A helical minibinder against a bacterial J domain-containing protein

The site on this bacterial J domain-containing protein posed a problem of mixed chemistry. Its helices presented leucine, isoleucine and alanine side chains close to acidic and basic ones, so a binder had to cover nonpolar surface while accommodating the charges around it. Structures and effects on binding were all computed, and none was measured.

Target sequence: MASAPIDPLEINALARIMDELDYYQLLNLVPGASTAEVRKAFHASSRDFHPDANRELESPLREQCGRISKRITEAYCVLRDARRRKAYDTKLADSNSLRIQLAEARNSHDEQRRTERSGATAQGRQFHGKAESDLKAGNLAGAIQNIQMALTFEGGNTGFKAMLEELRERQKAES

Starting binder sequence: HYLDVLLEKLQEAVEQGDIKQIDIFLALFFRAMRNYRRYHKGAEEYLEKIEKRLKKIIKIIEKL

The two are predicted to dock like this:
């Protein structure tokens, strides 16, 4: 199946900011990627920005693809070599504010999901914890009662509502 | 999901009118989406939802 052509929006956006991306971001990798993963990502990215794949683009966009392809090749040359990668990674630790932003966004998203699952208030967390303990002990009725109590403190908690619905369905199935 | 996080960050950048952040998250999003599509065959319904959200954001960007 032939790959889709690159969206001009991607080409223009990437060309404007590629000097601010680290080599892992440029290749769509996380730090710690294996040499095999680096090679695979390089070949995929090279095909995406290859002049032959983008012949239909207007000349300015094809020139930007060439610039992007050069950066991708630079990234590969550094990341494929253990010595160069080690030196690069050392410098990277000091200067990549965008990677820090993304890590913080990921952490915030995970904390939001944890709060929804376990509770945002001390009382909500307390009663959710009791419901989990009741489930481990096989006390379905007690678990339902405790999650209902958690909902009195956090009436809008969608995670608690989903848990209550699941437990009530289990109770019906067991009776 | 990483694509959802990138879209949230892109939307925030658009709301703030921060052109540089818009470019960063557009570039990261498109590359992440292409990689996701490459490795997650059968996720077409999810990708359609993501693309609809992206289209709305792009229309706002075009007005900036």
């Amino acid at each position: 199946m032939a790959s889709a052509p690159i969206d001009p929006l991607e080409i223009n956006a990437l060309a404007r900011i590629m000097d601010e991306l680290d080599y892992y971001q440029l290749l769509n990798l996380v730090p710690g990627a294996s040499t095999a993963e680096v090679r695979k990502a390089f070949h995929a990215s090279s095909r995406d920005f290859h002049p032959d794949a983008n012949r239909e683009l207007e000349s300015p966009l094809r020139e930007q693809c060439g610039r992007i392809s050069k950066r991708i090749t630079e990234a590969y040359c550094v990341l494929r070599d253990a010595r160069r990668r080690k030196a690069y990674d050392t410098k990277l630790a000091d200067s990549n504010s965008l990677r820090i932003q993304l890590a913080e966004a990921r952490n915030s998203h995970d904390e939001q999901r944890r709060t929804e699952r376990s509770g945002a208030t001390a009382q909500g967390r307390q009663f959710h914890g009791k419901a989990e303990s009741d489930l481990k002990a096989g006390n379905l009725a007690g678990a339902i009662q405790n999650i209902q109590m958690a909902l009195t403190f956090e009436g809008g908690n969608t995670g608690f509502k989903a848990m209550l619905e699941e437990l009530r369905e289990r109770q019906k199935a067991e009776s | 999901h990483y694509l959802d996080v990138l879209l949230e960050k892109l939307q925030e950048a658009v709301e703030q009118g921060d052109i540089k952040q818009i470019d960063i998250f557009l570039a990261l999003f498109f590359r992440a989406m292409r990689n996701y599509r490459r490795y997650h065959k059968g996720a077409e319904e999810y990708l359609e939802k993501i693309e609809k959200r992206l289209k709305k954001i792009i229309k706002i960007i075009e007005k900036l």

The binder, a 64-residue helical protein, met the target mainly through its second helix. Each variant was made from the incumbent, the best design up to that point, and compared with it.

K20R left predicted binding essentially unchanged. The binder's Lys20, in the second helix, lay against the target's Glu20 and formed a salt bridge with it, and arginine did the same. Either long, positively charged side chain appeared to suit this acidic partner. The starting design remained the incumbent.

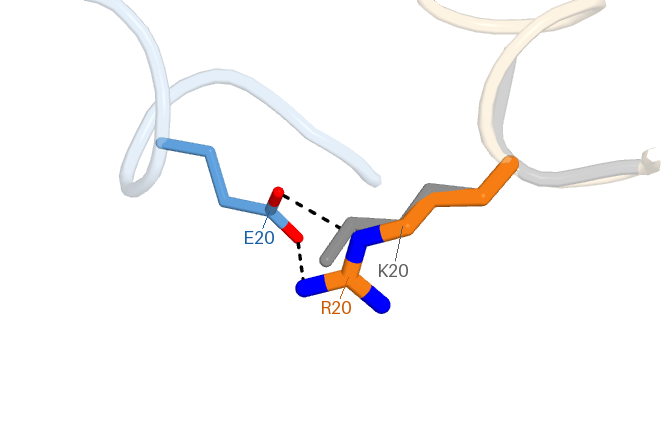
K20R beside the target's Glu20, with the old binder laid onto the new pose, the old side chain in gray, the new one in orange and target residues in blue. Only one of the repeated predictions is pictured each time, with dashes for its possible hydrogen bonds; some don't hold up in repeat predictions, and the text doesn't count them.

D23Q/L28Q was predicted to bind worse and was dropped. In the second helix, Asp23 had rested against the target's Ala13, Arg16 and Ile17 and formed a salt bridge with Arg16, while Leu28 had touched the target's Leu21. The variant could not be placed reliably on the target. Glutamine removed a charge at one position and introduced a polar group at the other, and either change could have been responsible.

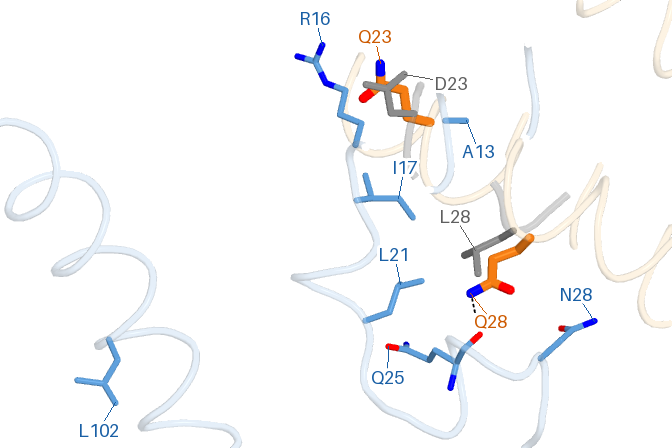
D23Q/L28Q with the target's Ala13, Arg16, Ile17, Leu21, Gln25, Asn28 and Leu102.

With F25R, predicted binding stayed about the same. Phe25, also in the second helix, had lain on the target's Leu98 and Leu102, whereas arginine found no consistent partner. The pose shifted: the binder's Arg31 reached the target's Asn28 but lost its hydrogen bond to Ser45, and the binder's Tyr2 and Asp23 left the target's Arg106 and Ile17, respectively. The phenyl ring seemed to contribute little that a rearrangement could not offset. The mutation was not kept.

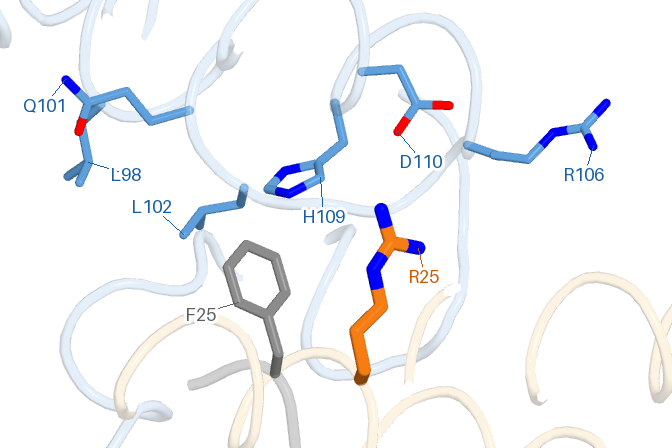
F25R with the target's Leu98, Gln101, Leu102, Arg106, His109 and Asp110.

N35W improved predicted binding. Asn35, toward the far end of the second helix, had touched Asn28 in a target loop, while tryptophan reached the target's Ala41 and Ala44. The binder's Arg31 gained contact with Asn28 and gave up its hydrogen bond to Ser45. Alanines leave room for a broad ring to lie close to a helix, and covering that nonpolar surface probably accounted for the gain. This variant became the incumbent.

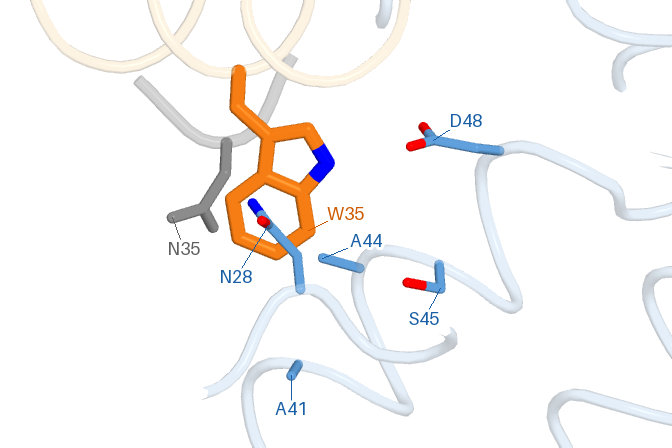
N35W with the target's Asn28, Ala41, Ala44, Ser45 and Asp48.

L26W was predicted to weaken binding sharply and was discarded. Leu26 had sat against the target's Ala13, midway along the second helix, and with tryptophan there the complex had no dependable modelled arrangement. The two helices may have approached too closely at this point to admit an indole ring.

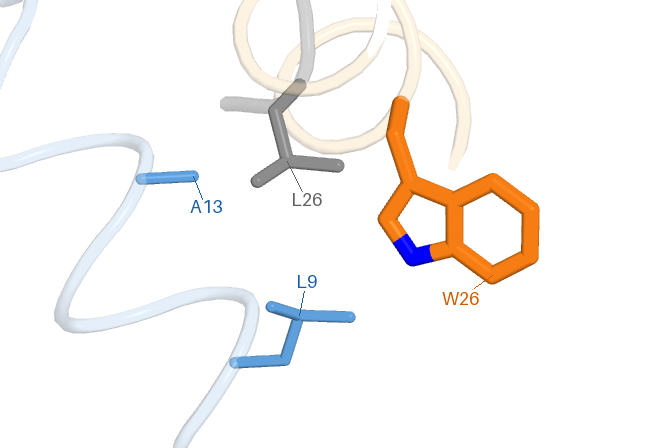
L26W with the target's Leu9 and Ala13.

F25W/K41P was predicted to bind better. In the incumbent, Phe25 only grazed the target's Gln101 and Leu102, whereas Trp25 settled onto Leu98 and Leu102. Position 41, in a binder loop, had no lasting contact with the target as either lysine or proline. The larger ring may have covered the leucines more fully, and proline may have stiffened the loop, but the two effects were not separated. Both mutations were carried forward.

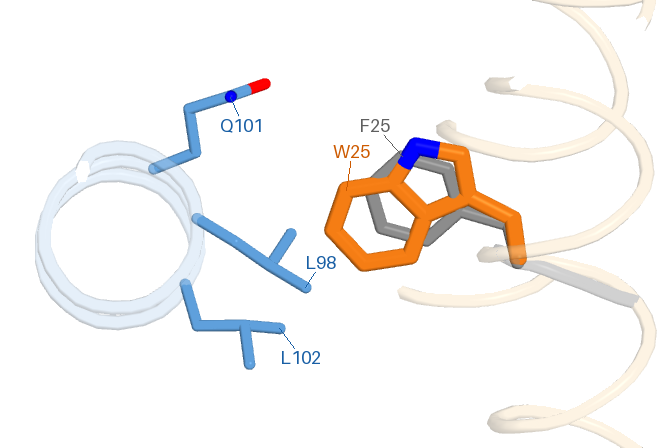
F25W with the target's Leu98, Gln101 and Leu102, the old binder laid onto the new pose.

K20R, made on this new incumbent, produced no appreciable change in predicted binding. Arginine kept the salt bridge to the target's Glu20, touched Ile17 and formed a hydrogen bond to the backbone of Arg16. Meanwhile the binder's Trp25 lost contact with the target's Leu98. The added contacts brought no net benefit, and lysine stayed.

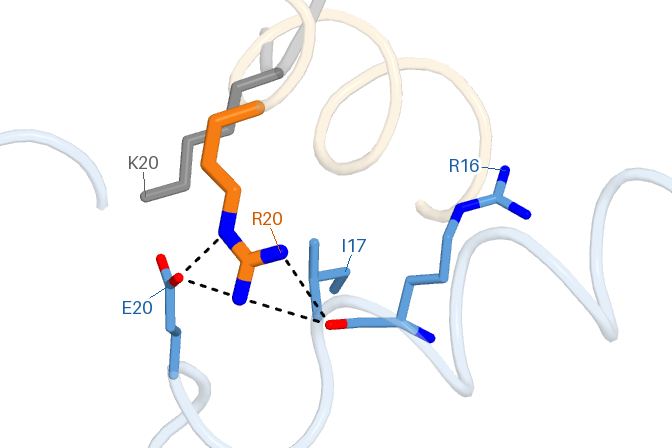
K20R with the target's Arg16, Ile17 and Glu20.

F30K greatly reduced predicted binding and was set aside. Phe30, in the second helix, had covered the target's Asp7, Leu9 and Glu10, and the lysine variant yielded no trustworthy pose. Although the nearby acids might seem to invite a positive charge, the result suggested that nonpolar cover for Leu9 and the carbon chain of Glu10 mattered more.

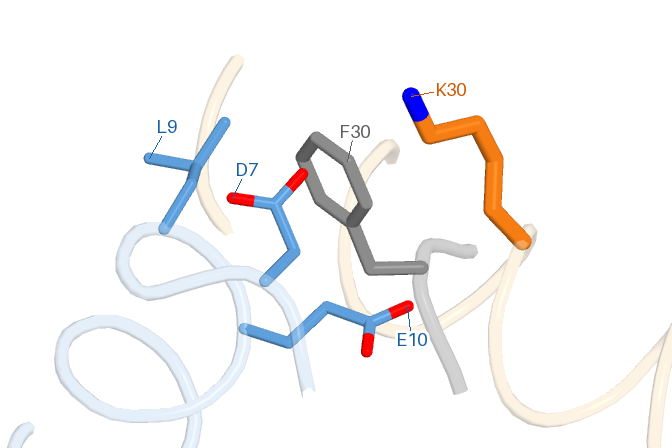
F30K with the target's Asp7, Leu9 and Glu10.

R34A was predicted to bind far worse and was not retained. Arg34, one helical turn further on, had formed salt bridges with the target's Glu10 and Asp48 and leaned on Ile6. Alanine made only marginal contact with Asp48. The binder's Arg31 took up a salt bridge with Glu10 but lost its contact with Asn28 and its hydrogen bond to the backbone of the target's Gln25, while the binder's Leu28 left Leu102. A long cation linking acids on separate target helices evidently could not be replaced by a neighbor's rearrangement.

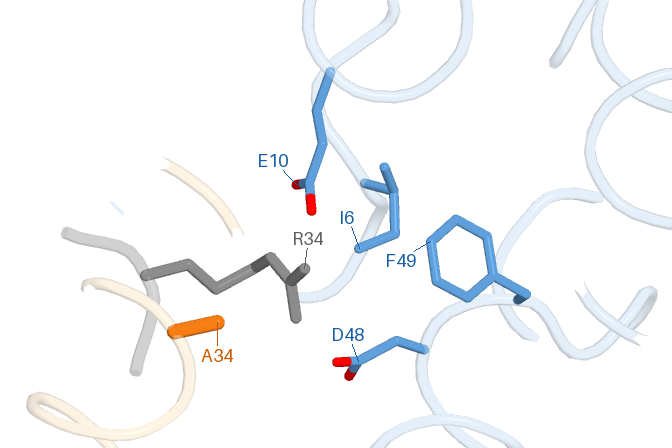
R34A with the target's Ile6, Glu10, Asp48 and Phe49.

H1S was predicted to strengthen binding. At the binder's N-terminus, histidine and serine made the same backbone hydrogen bond to the target's His109, so the contacts did not explain the improvement. Ser1 passed into the incumbent.

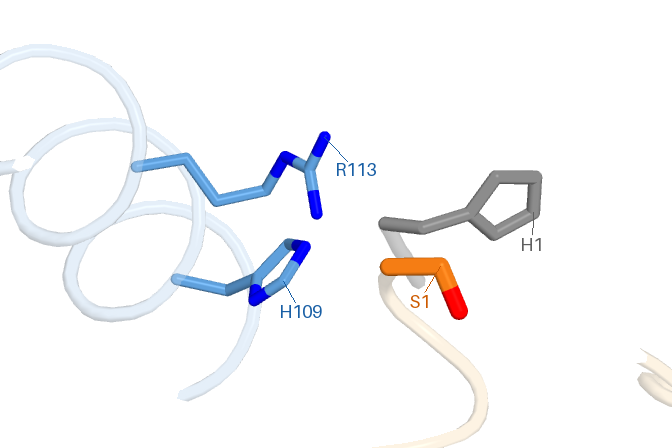
H1S with the target's His109 and Arg113.

Y2M caused a large drop in predicted binding and was dropped. Tyr2, in the first helix, had lain along the target's Arg106, while methionine turned to Leu102. The binder's Val5, Leu26 and Ala27 picked up contacts with the target's Arg106, Leu9 and Ile17, respectively, but the binder's Arg31 lost its hold on Asn28 and the Gln25 backbone. An aromatic ring offers arginine a flat partner that methionine cannot, which may have helped keep the binder aligned.

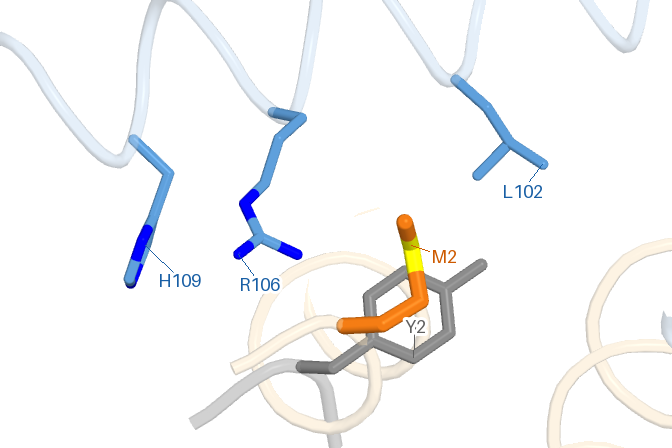
Y2M with the target's Leu102, Arg106 and His109.

Predicted binding was reduced by I24Y. Ile24, in the second helix, had fitted against the target's Ile17 and Leu98. Tyrosine exchanged Ile17 for Leu21, kept Leu98, and formed hydrogen bonds to Gln25 and the Leu98 backbone. Elsewhere, the binder's Asp23 left Ala13, Trp25 left Leu98, and Arg31 traded the Gln25 backbone for Ser45 and Asp48. The longer side chain appeared to gain its polar contacts at the expense of the surrounding fit, and isoleucine was retained.

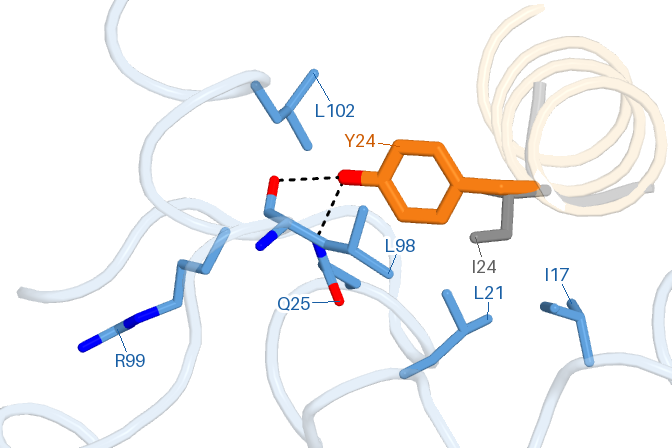
I24Y with the target's Ile17, Leu21, Gln25, Leu98, Arg99 and Leu102.

F30N was predicted to bind much worse and was not adopted. Once the phenyl ring over the target's Asp7, Leu9 and Glu10 gave way to a small amide, the binder's placement became uncertain. Together with the lysine result, this suggested that polar side chains, charged or neutral, suited the patch poorly.

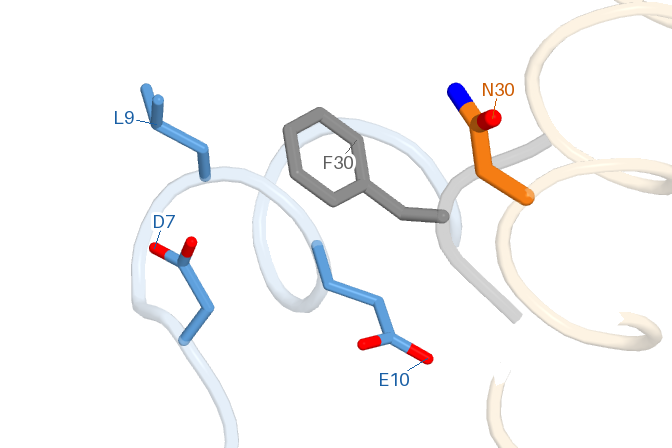
F30N with the target's Asp7, Leu9 and Glu10.

F30L improved predicted binding. Leucine kept the contacts with the target's Leu9 and Glu10 and let go of Asp7, while the binder's Tyr2 gained contact with Ala105. The position therefore seemed to need nonpolar character without needing an aromatic ring, and the smaller side chain may have let the helix sit more comfortably. The variant became the incumbent.

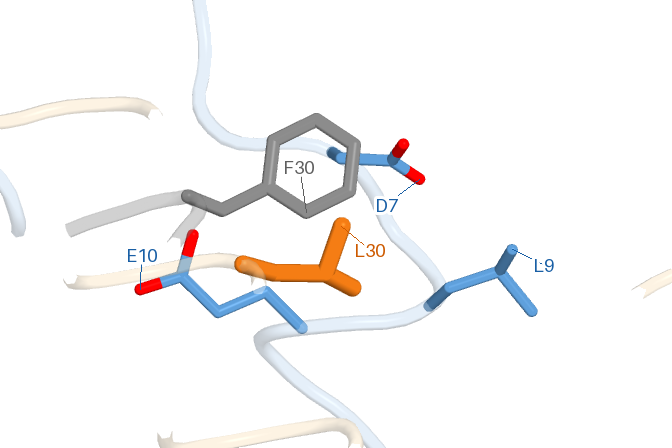
F30L with the target's Asp7, Leu9 and Glu10.

On the Leu30 background, I24Y was predicted to weaken binding. Tyrosine touched the target's Leu21 and formed a hydrogen bond to Gln25, but gave up both Ile17 and Leu98. The binder's Tyr2 and Asp23 lost Ala105 and Ile17, respectively, and its Lys9 lost a hydrogen bond to Gln101. Compact isoleucine again appeared to be the closer fit, and it stayed.

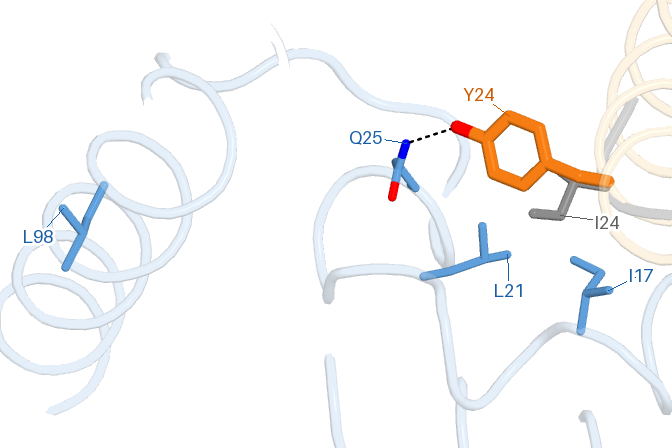
I24Y with the target's Ile17, Leu21, Gln25 and Leu98.

Y2M/I24Y was predicted to bind worse, leaving the incumbent in place. Tyr2 had touched the target's Ala105, Arg106 and His109 and formed a hydrogen bond with Arg106, whereas methionine kept only nonpolar contact with Arg106. Tyr24 moved from Ile17 to Leu21, kept Leu98, and formed hydrogen bonds to Gln25 and the Leu98 backbone. The binder's Trp25 and Leu28 both lost Leu98, and Gln21 replaced Lys9 as the partner of the target's Gln101. Each mutation had reduced predicted binding alone, but their shares here were unresolved.

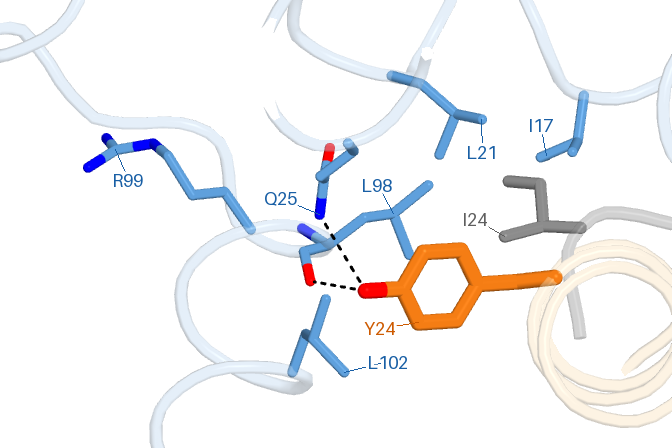
I24Y with the target's Ile17, Leu21, Gln25, Leu98, Arg99 and Leu102.

The best design overall carried H1S/F25W/F30L/N35W/K41P. It was predicted to bind far better than the starting design, and its interface was modelled with confidence.

Final binder sequence: SYLDVLLEKLQEAVEQGDIKQIDIWLALFLRAMRWYRRYHPGAEEYLEKIEKRLKKIIKIIEKL

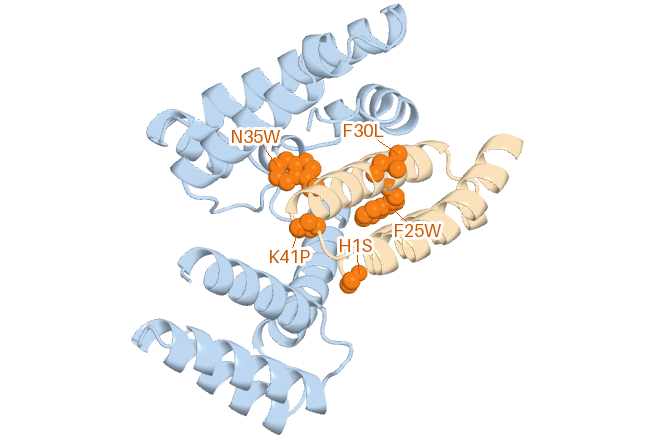
The whole final complex, with the target in pale blue, the binder in pale orange and the side chains that differ from the start as orange spheres.

Overall, the predictions favored a second helix with closely fitted nonpolar side chains: Ile24 against the target's Ile17 and Leu98, Leu26 rather than a bulky ring, and Leu30 over Leu9 and Glu10. Tryptophan suited position 35, where it ended up against the target's Asn28 and Ala44. It also fitted position 25, over Leu98 and Leu102, although that gain came together with Pro41. At the N-terminus, the predictions preferred Ser1 and an aromatic Tyr2 beside the target's Arg106.

Among charged residues, they favored the binder's Arg34 between the target's Glu10 and Asp48, and accepted lysine or arginine at position 20 opposite Glu20. Asp23, paired with the target's Arg16, and Leu28 seemed worth keeping, though they were only changed together. The choices to avoid were polar side chains at position 30, larger rings at 24 and 26, methionine at 2, and shortening Arg34.